The target is a 4Fe-4S Wbl-type domain-containing protein from Streptomyces.

Target sequence: MTSEPPLDTLRLPSDALPLPSPEDVTDGQSRGASCVWCGHGPLSTDAVVDLGTRKNPLGGSWFPRACPHCVTARAHRALSAHASMCEQCVDEAARCETGSALQQLVRESRR

Starting nanobody binder, numbered sequentially along the chain: QVQLQESGGGLVQAGGSLRLSCAASGNTFDIFLMGWYRQAPGKEREFVAAILWFGRTNYADSVKGRFTISRDNAKNTVYLQMNSLKPEDTAVYYCASDGRDYWGQGTQVTVSS

Backbone model:
Amino acid sequence: MTSEPPLDTLRLPSDALPLPSPEDVTDGQSRGASCVWCGHGPLSTDAVVDLGTRKNPLGGSWFPRACPHCVTARAHRALSAHASMCEQCVDEAARCETGSALQQLVRESRR
Amino acid sequence: QVQLQESGGGLVQAGGSLRLSCAASGNTFDIFLMGWYRQAPGKEREFVAAILWFGRTNYADSVKGRFTISRDNAKNTVYLQMNSLKPEDTAVYYCASDGRDYWGQGTQVTVSS
């Protein structure tokens, strides 16, 4: 089970990407020491995307982080999937909150 | 990697209903879109329905109003409720992820007159 993003209103652009369940990741991934998706680590401070503090459904918090490559690749895939289902995203992404968040992730993670 | 397993197919009379399930396992966070496709003998595989991670849906014109796709994220399972079935719905039904990167083995649906 992936963690659920907020419906309709996103706290962070990365909330538009599915994450692993905190129960299914390593301790290092949960602490943000290694990439939440690919497991690459230790993550450097110069090449990391902070996915924000998140609630664990079983209690407490976890602190996923990711390498920029994973964010970029997943944002592209998510944007493509979302665009196939949302006419606003095809015509004008700025009119779709989810589409705009994904485009922002792509721009920010290309560095 | 992701594994997809369909179930729920079978033989049903026209006008009847079936519900298909597609259970995903493995790296399910790699799935942004789940869909159902079908292939009748001698025909190309065609799109039936799709659902996004956030629950938005899309349907082929031929099934709109009769089929409903839904998702249980806690179980990593996608469902296809098929109502008012017609003989032309007879096919092997496949579930697939994001642009058809992962496929299930298929489940046979046969609708008799």

All structures and outcomes here are computed predictions rather than measurements.

The first variant carries Phe29Tyr in CDR1 and Trp53Phe in CDR2, and its predicted affinity rises relative to the start. The starting design has no reliable placement on the target. Now Tyr29 lies against target Pro18, Leu19, Pro20, Trp37 and Arg74, with a backbone hydrogen bond to Arg74, while Phe53 meets target Leu17 and Pro18. Aromatic rings plausibly suit this proline-rich loop. Both edits enter the parent, the best design so far.

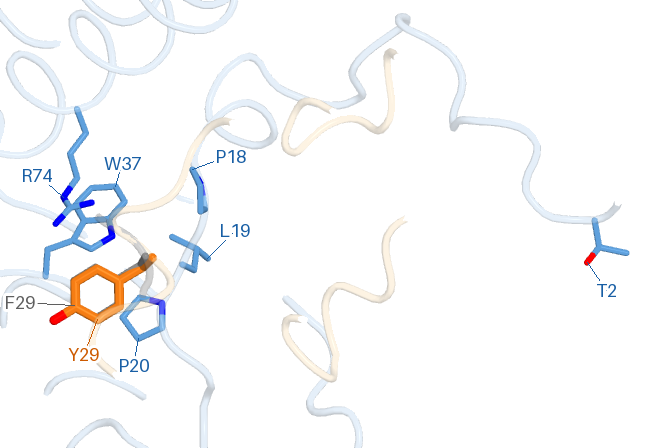
Phe29Tyr, with the old side chain gray, the new one orange, and target residues including Pro18, Trp37 and Arg74 blue. Dashes in these pictures mark polar contacts in a single prediction; only those that persist from model to model count as bonds in the text.

Next come Phe32Leu in CDR1 and Asn58Gly in CDR2, and the predicted verdict is a large loss. In the parent, Phe32 spans target Pro18, Arg74, Arg77 and Ala78, whereas Asn58 only grazes target Met85. The variant cannot be placed reliably. Losing the ring is the likelier cause, though neither edit is isolated.

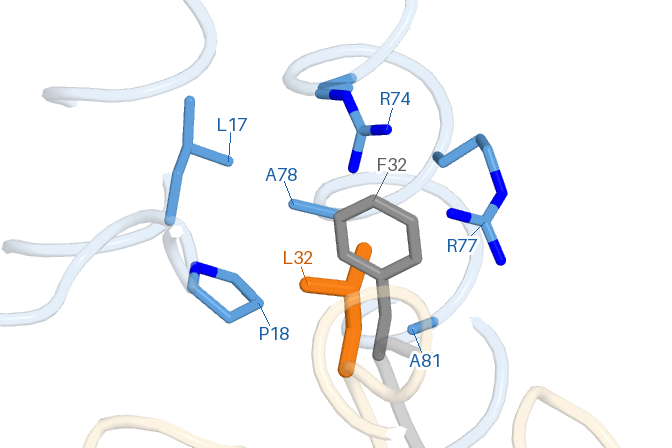
Phe32Leu beside target Pro18, Arg74, Arg77 and Ala78.

Within the binder, Phe54Ile in CDR2 and Asp98Asn in CDR3 increase predicted affinity. Position 54 trades target Leu10 and Asp15 for target Thr98, keeping Ala16. Binder residue 98 loses its charge and a faint contact with target Ala81, but still brushes Arg77. These contacts do not clearly explain the gain. Both edits are carried forward.

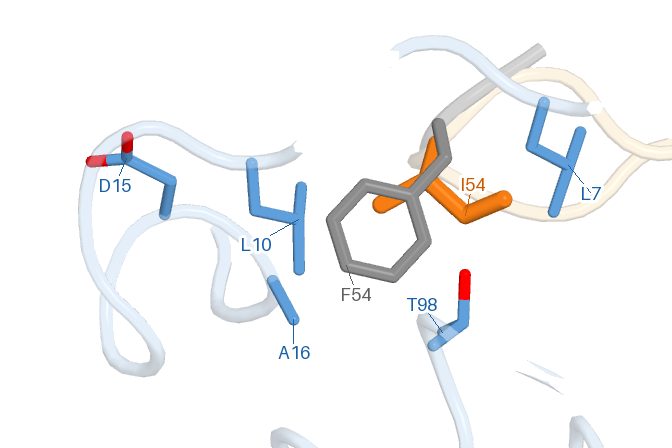
Phe54Ile near target Leu10, Asp15, Ala16 and Thr98.

With Tyr29Met, Ala50Trp and Phe53Leu, predicted affinity falls far below the parent's. No dependable binding mode remains. Two rings leave the target loop around Pro18, while a bulky tryptophan replaces the small CDR2 alanine touching target Met85. Lost packing or crowding could be responsible.

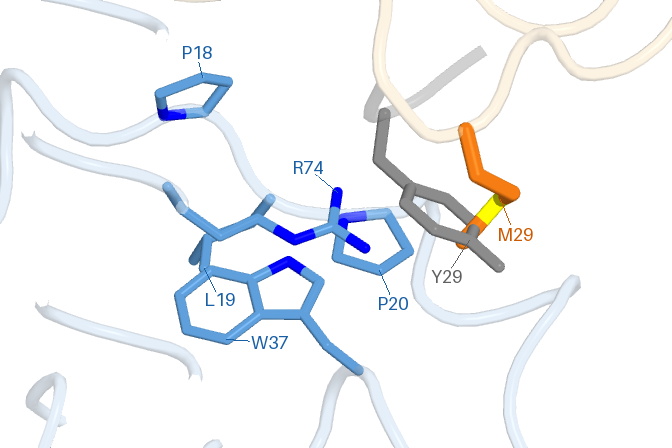
Tyr29Met beside target Pro18, Pro20, Trp37 and Arg74.

For Phe53Gln with Ile54Val, the computed verdict is a large loss. The parent's Phe53 covers target Ala16, Leu17 and Pro18, and its Ile54 reaches target Ala16 and Thr98. A polar amide and a shorter branch probably cover this surface poorly, and the placement becomes uncertain.

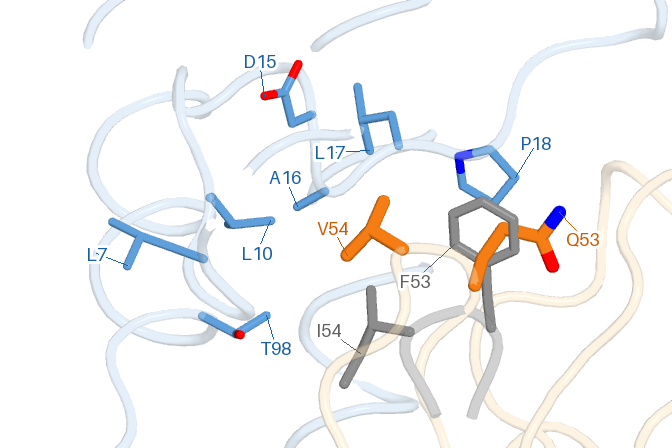
Phe53Gln and Ile54Val near target Ala16, Leu17, Pro18 and Thr98.

Together, Tyr29Lys, Phe53Gly and Ile54Leu sharply decrease predicted affinity. The complex is no longer well defined. Lysine brings positive charge toward target Arg74, glycine removes the side chain covering target Leu17 and Pro18, and leucine alters the branching beside target Ala16. Any of these might contribute.

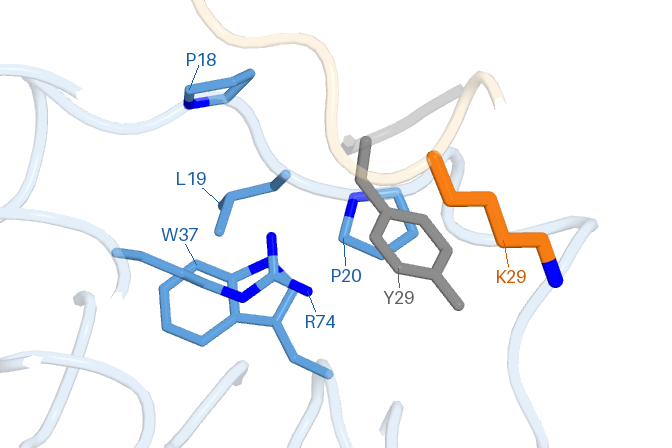
Tyr29Lys beside target Pro18, Trp37 and Arg74.

The variant bearing Asp30Tyr and Asn98Asp has much lower predicted affinity than the parent. In CDR1, Asp30 forms salt bridges with target Arg74 and Arg77 and a backbone hydrogen bond to Arg77. Tyrosine cannot pair those charges, and no convincing complex emerges. An earlier parent tolerates Asp98, so suspicion falls on binder position 30.

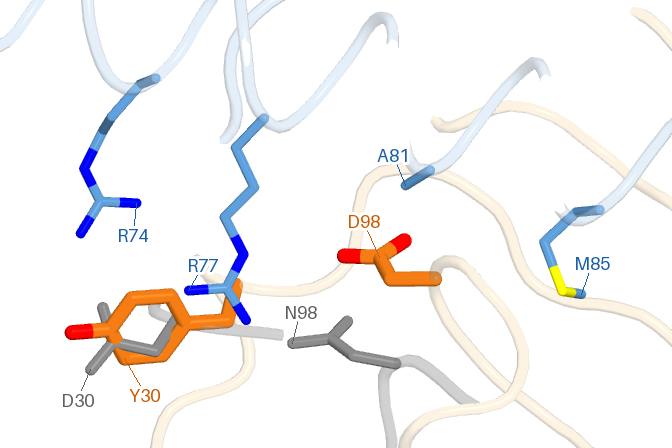
Asp30Tyr and Asn98Asp near target Arg74, Arg77 and Ala81.

Asp30Ser with Ile54Phe is judged a large predicted loss. Serine is small and polar but uncharged, and again the binder has no clear placement. Phe54 also appears in an earlier parent, which strengthens the inference that the target's arginines call for a negative charge at binder position 30.

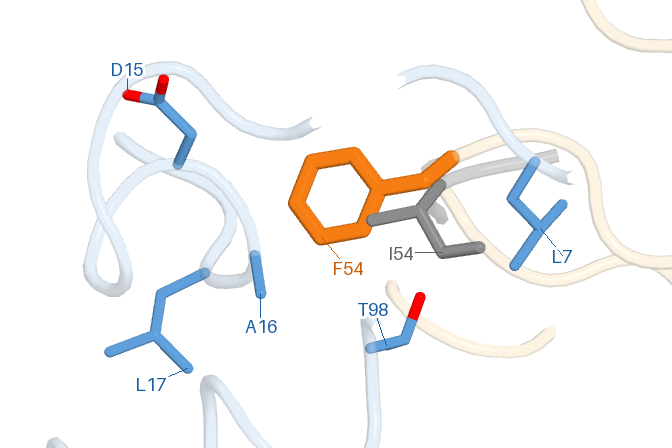
Ile54Phe near target Asp15, Ala16 and Thr98, with the variant laid onto the earlier design's pose.

Introducing Phe53His and Asn98His greatly reduces predicted affinity. The binder's position becomes doubtful. Histidine keeps a ring at 53, but a smaller, more polar one that may suit target Leu17 and Pro18 less well. Asn98 only skims target Arg77, although its replacement could still matter.

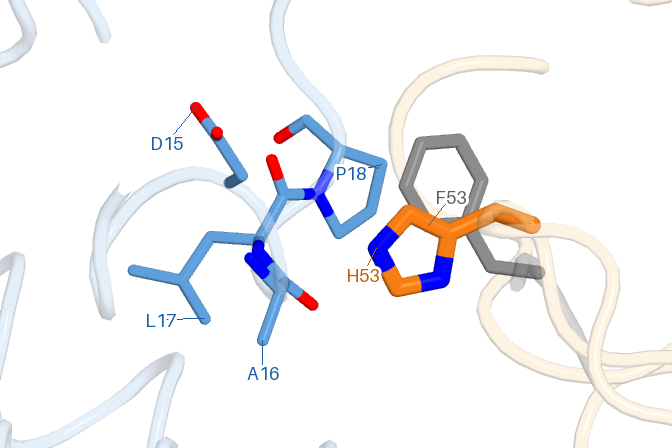
Phe53His beside target Ala16, Leu17 and Pro18.

With Leu52Met and Ile54Tyr, both in CDR2, predicted affinity drops below the parent's. Met52 keeps leucine's contacts with target His82 and Met85 but loses Ala81. Tyr54 keeps target Ala16, gains Leu10 and hydrogen bonds to the Asp15 backbone, but gives up Thr98. The binder's Phe53 also loses target Ala16. The new hydrogen bond apparently does not repay the lost packing.

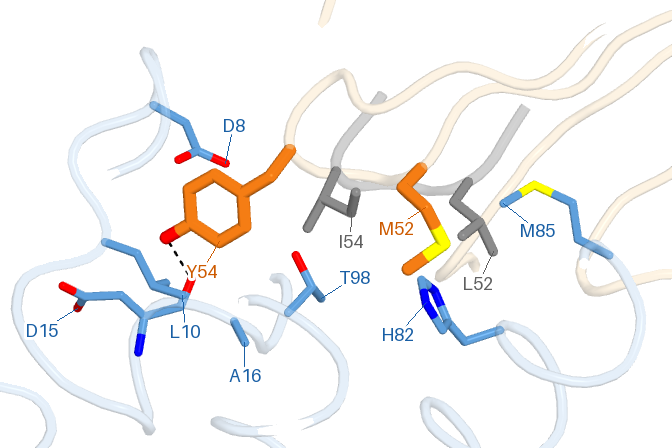
Leu52Met and Ile54Tyr near target Leu10, Asp15, His82 and Met85.

The computed verdict on Phe32Leu with Phe53Ile is a large loss. Both phenylalanines touch target Pro18 in the parent, and the variant finds no reliable fit. Since the replacements remain hydrophobic, ring size or flatness probably matters at one or both sites.

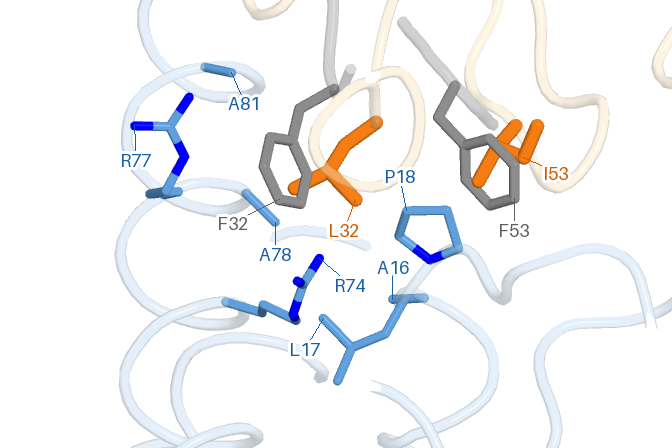
Phe32Leu and Phe53Ile near target Leu17, Pro18, Arg74 and Ala78.

Within the binder, Phe32Tyr and Asn98Ser strongly decrease predicted affinity. The binding mode is unresolved. Tyrosine's hydroxyl may fit poorly where Phe32 meets target Pro18 and Ala78, while serine shortens a side chain that has only slight contact with target Arg77.

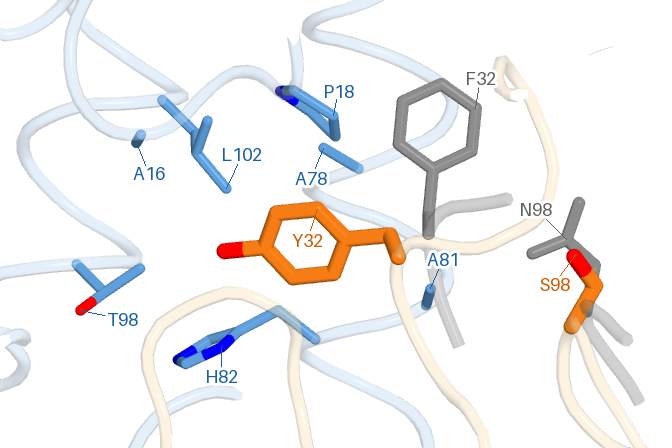
Phe32Tyr and Asn98Ser with target Pro18, Ala78 and Ala81.

The variant with Ala50Arg and Leu52Asp falls far short of the parent in predicted affinity. Ala50 touches target Met85, and Leu52 rests on target Ala81, His82 and Met85. Charges against this largely nonpolar helix face would be costly to strip of water, which may explain why no credible complex forms.

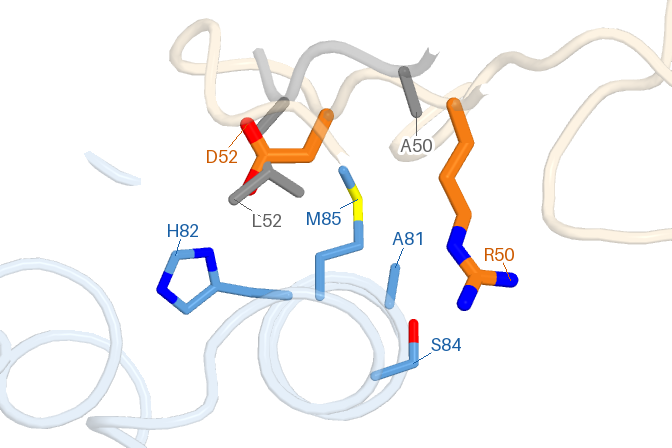
Ala50Arg and Leu52Asp near target Ala81, His82 and Met85.

Tyr29Phe with Asn98Lys gives a large predicted loss. The binder is not placed with any certainty. Position 29 loses only its hydroxyl, and its hydrogen bond to target Arg74 is a backbone one, so the contacts offer no clear explanation there. Lys98 might be repelled by target Arg77.

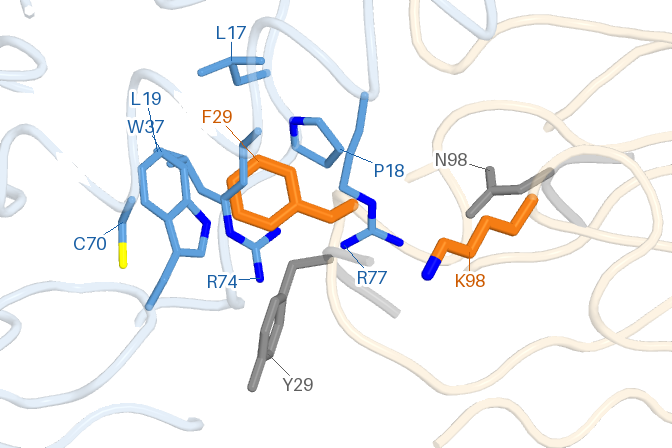
Tyr29Phe and Asn98Lys near target Pro18, Arg74 and Arg77, with the variant laid onto the earlier design's pose.

Making Tyr29Phe and Phe53Trp lowers predicted affinity greatly. These edits restore the starting residues facing the target loop around Pro18, and the start's uncertain placement returns, despite Ile54 and Asn98. Tyr29, Phe53 or both therefore seem important, and simply being aromatic is not enough.

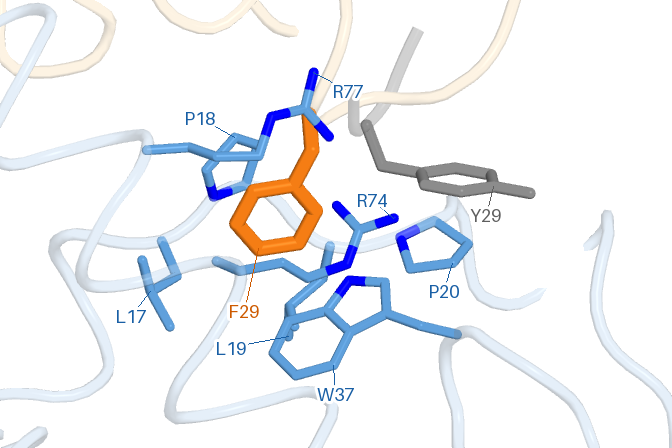
Tyr29Phe near target Pro18, Pro20 and Trp37, with the variant laid onto the earlier design's pose.

With Phe32Tyr and, in CDR2, Arg56Trp, predicted affinity is far below the parent's. No trustworthy arrangement is found. Tryptophan adds bulk where Arg56 touches target Cys86. Both variants containing Tyr32 fare badly, suggesting that its hydroxyl is unwelcome near target Pro18 and Ala78, though it is never tested alone.

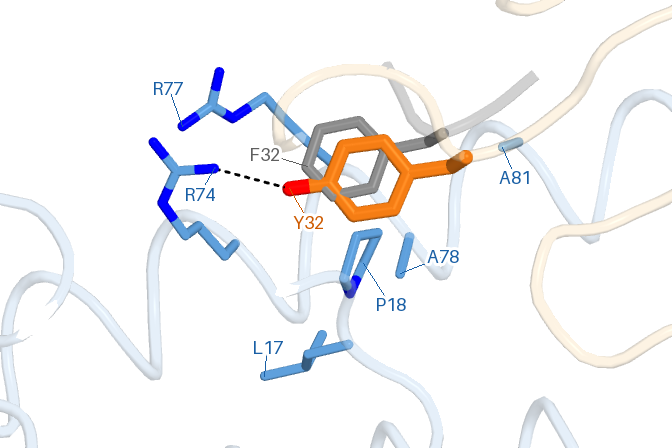
Phe32Tyr beside target Pro18, Arg74, Arg77 and Ala78.

For Leu33Ala in CDR1 with Leu52Phe and Arg56Gly, the predicted verdict is a large gain. The binder shifts on the target. Ala33 keeps target Ala81 but releases Met85. Phe52 keeps target His82 and Met85 and exchanges Ala81 for Thr98, while Gly56 leaves target Cys86 and lightly brushes Thr98.

Elsewhere, the binder's framework residues Tyr37 and Phe47 now reach target Met85, its Phe32 gains target Leu17, and its Ile54 loses target Thr98. Trimming two side chains may make room for the new ring and let the framework approach, but credit belongs to the set. All three edits are kept.

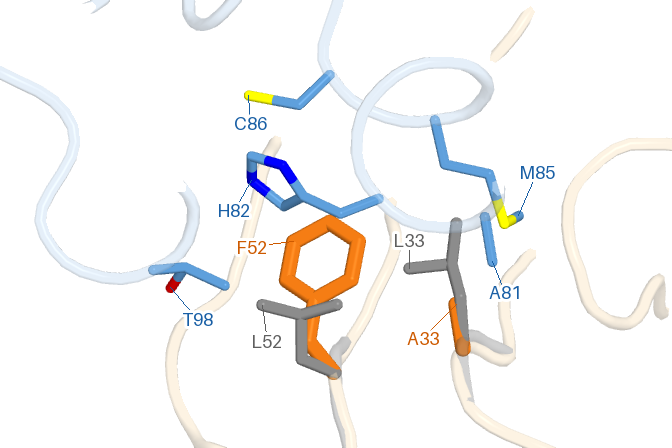
Leu52Phe and Leu33Ala near target Ala81, His82, Met85 and Thr98, with the old binder laid onto the new pose.

This variant is the best overall, with a confidently modelled interface and far higher predicted affinity than the start. It carries Phe29Tyr, Leu33Ala, Leu52Phe, Trp53Phe, Phe54Ile, Arg56Gly and Asp98Asn.

Final sequence: QVQLQESGGGLVQAGGSLRLSCAASGNTYDIFAMGWYRQAPGKEREFVAAIFFIGGTNYADSVKGRFTISRDNAKNTVYLQMNSLKPEDTAVYYCASNGRDYWGQGTQVTVSS

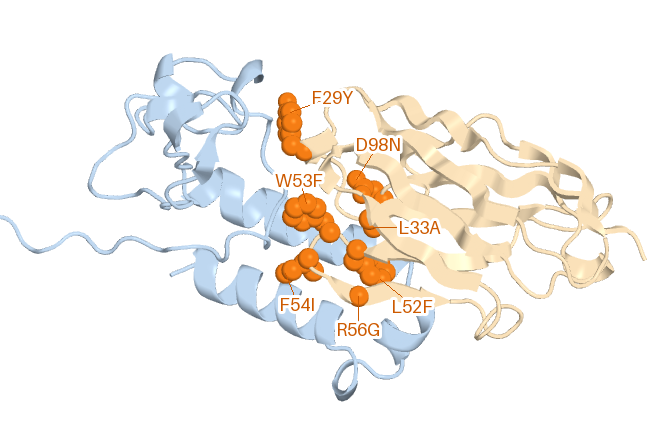
The final complex, with the target pale blue, the binder pale orange and side chains that differ from the start as orange spheres.

The predictions favor a binder that covers the target loop around Pro18 with particular aromatic rings: Tyr29, Phe32 and Phe53. Beside them, they favor a negative charge at binder position 30, paired with target Arg74 and Arg77.

Around target Ala81, His82 and Met85, the preferred design combines small alanines at binder positions 33 and 50 with Phe52, leaving framework Tyr37 and Phe47 in contact with Met85. At the edge, the binder's hydrophobic Ile54 meets target Ala16, Ala101 and Leu102, and its Gly55 makes a backbone hydrogen bond to target Thr98. Binder position 56 is small, and the polar Asn58 hydrogen bonds to target Gln88 and the Met85 backbone. CDR3 contributes little contact, with Asn98 against target Ala81.

Because every variant combines edits, these preferences are inferences. The predictions argue against replacing the rings at binder positions 29, 32 and 53, even with close relatives, against removing the charge at 30, and against putting bulk at 50 or charge at 50 and 52, opposite target Met85.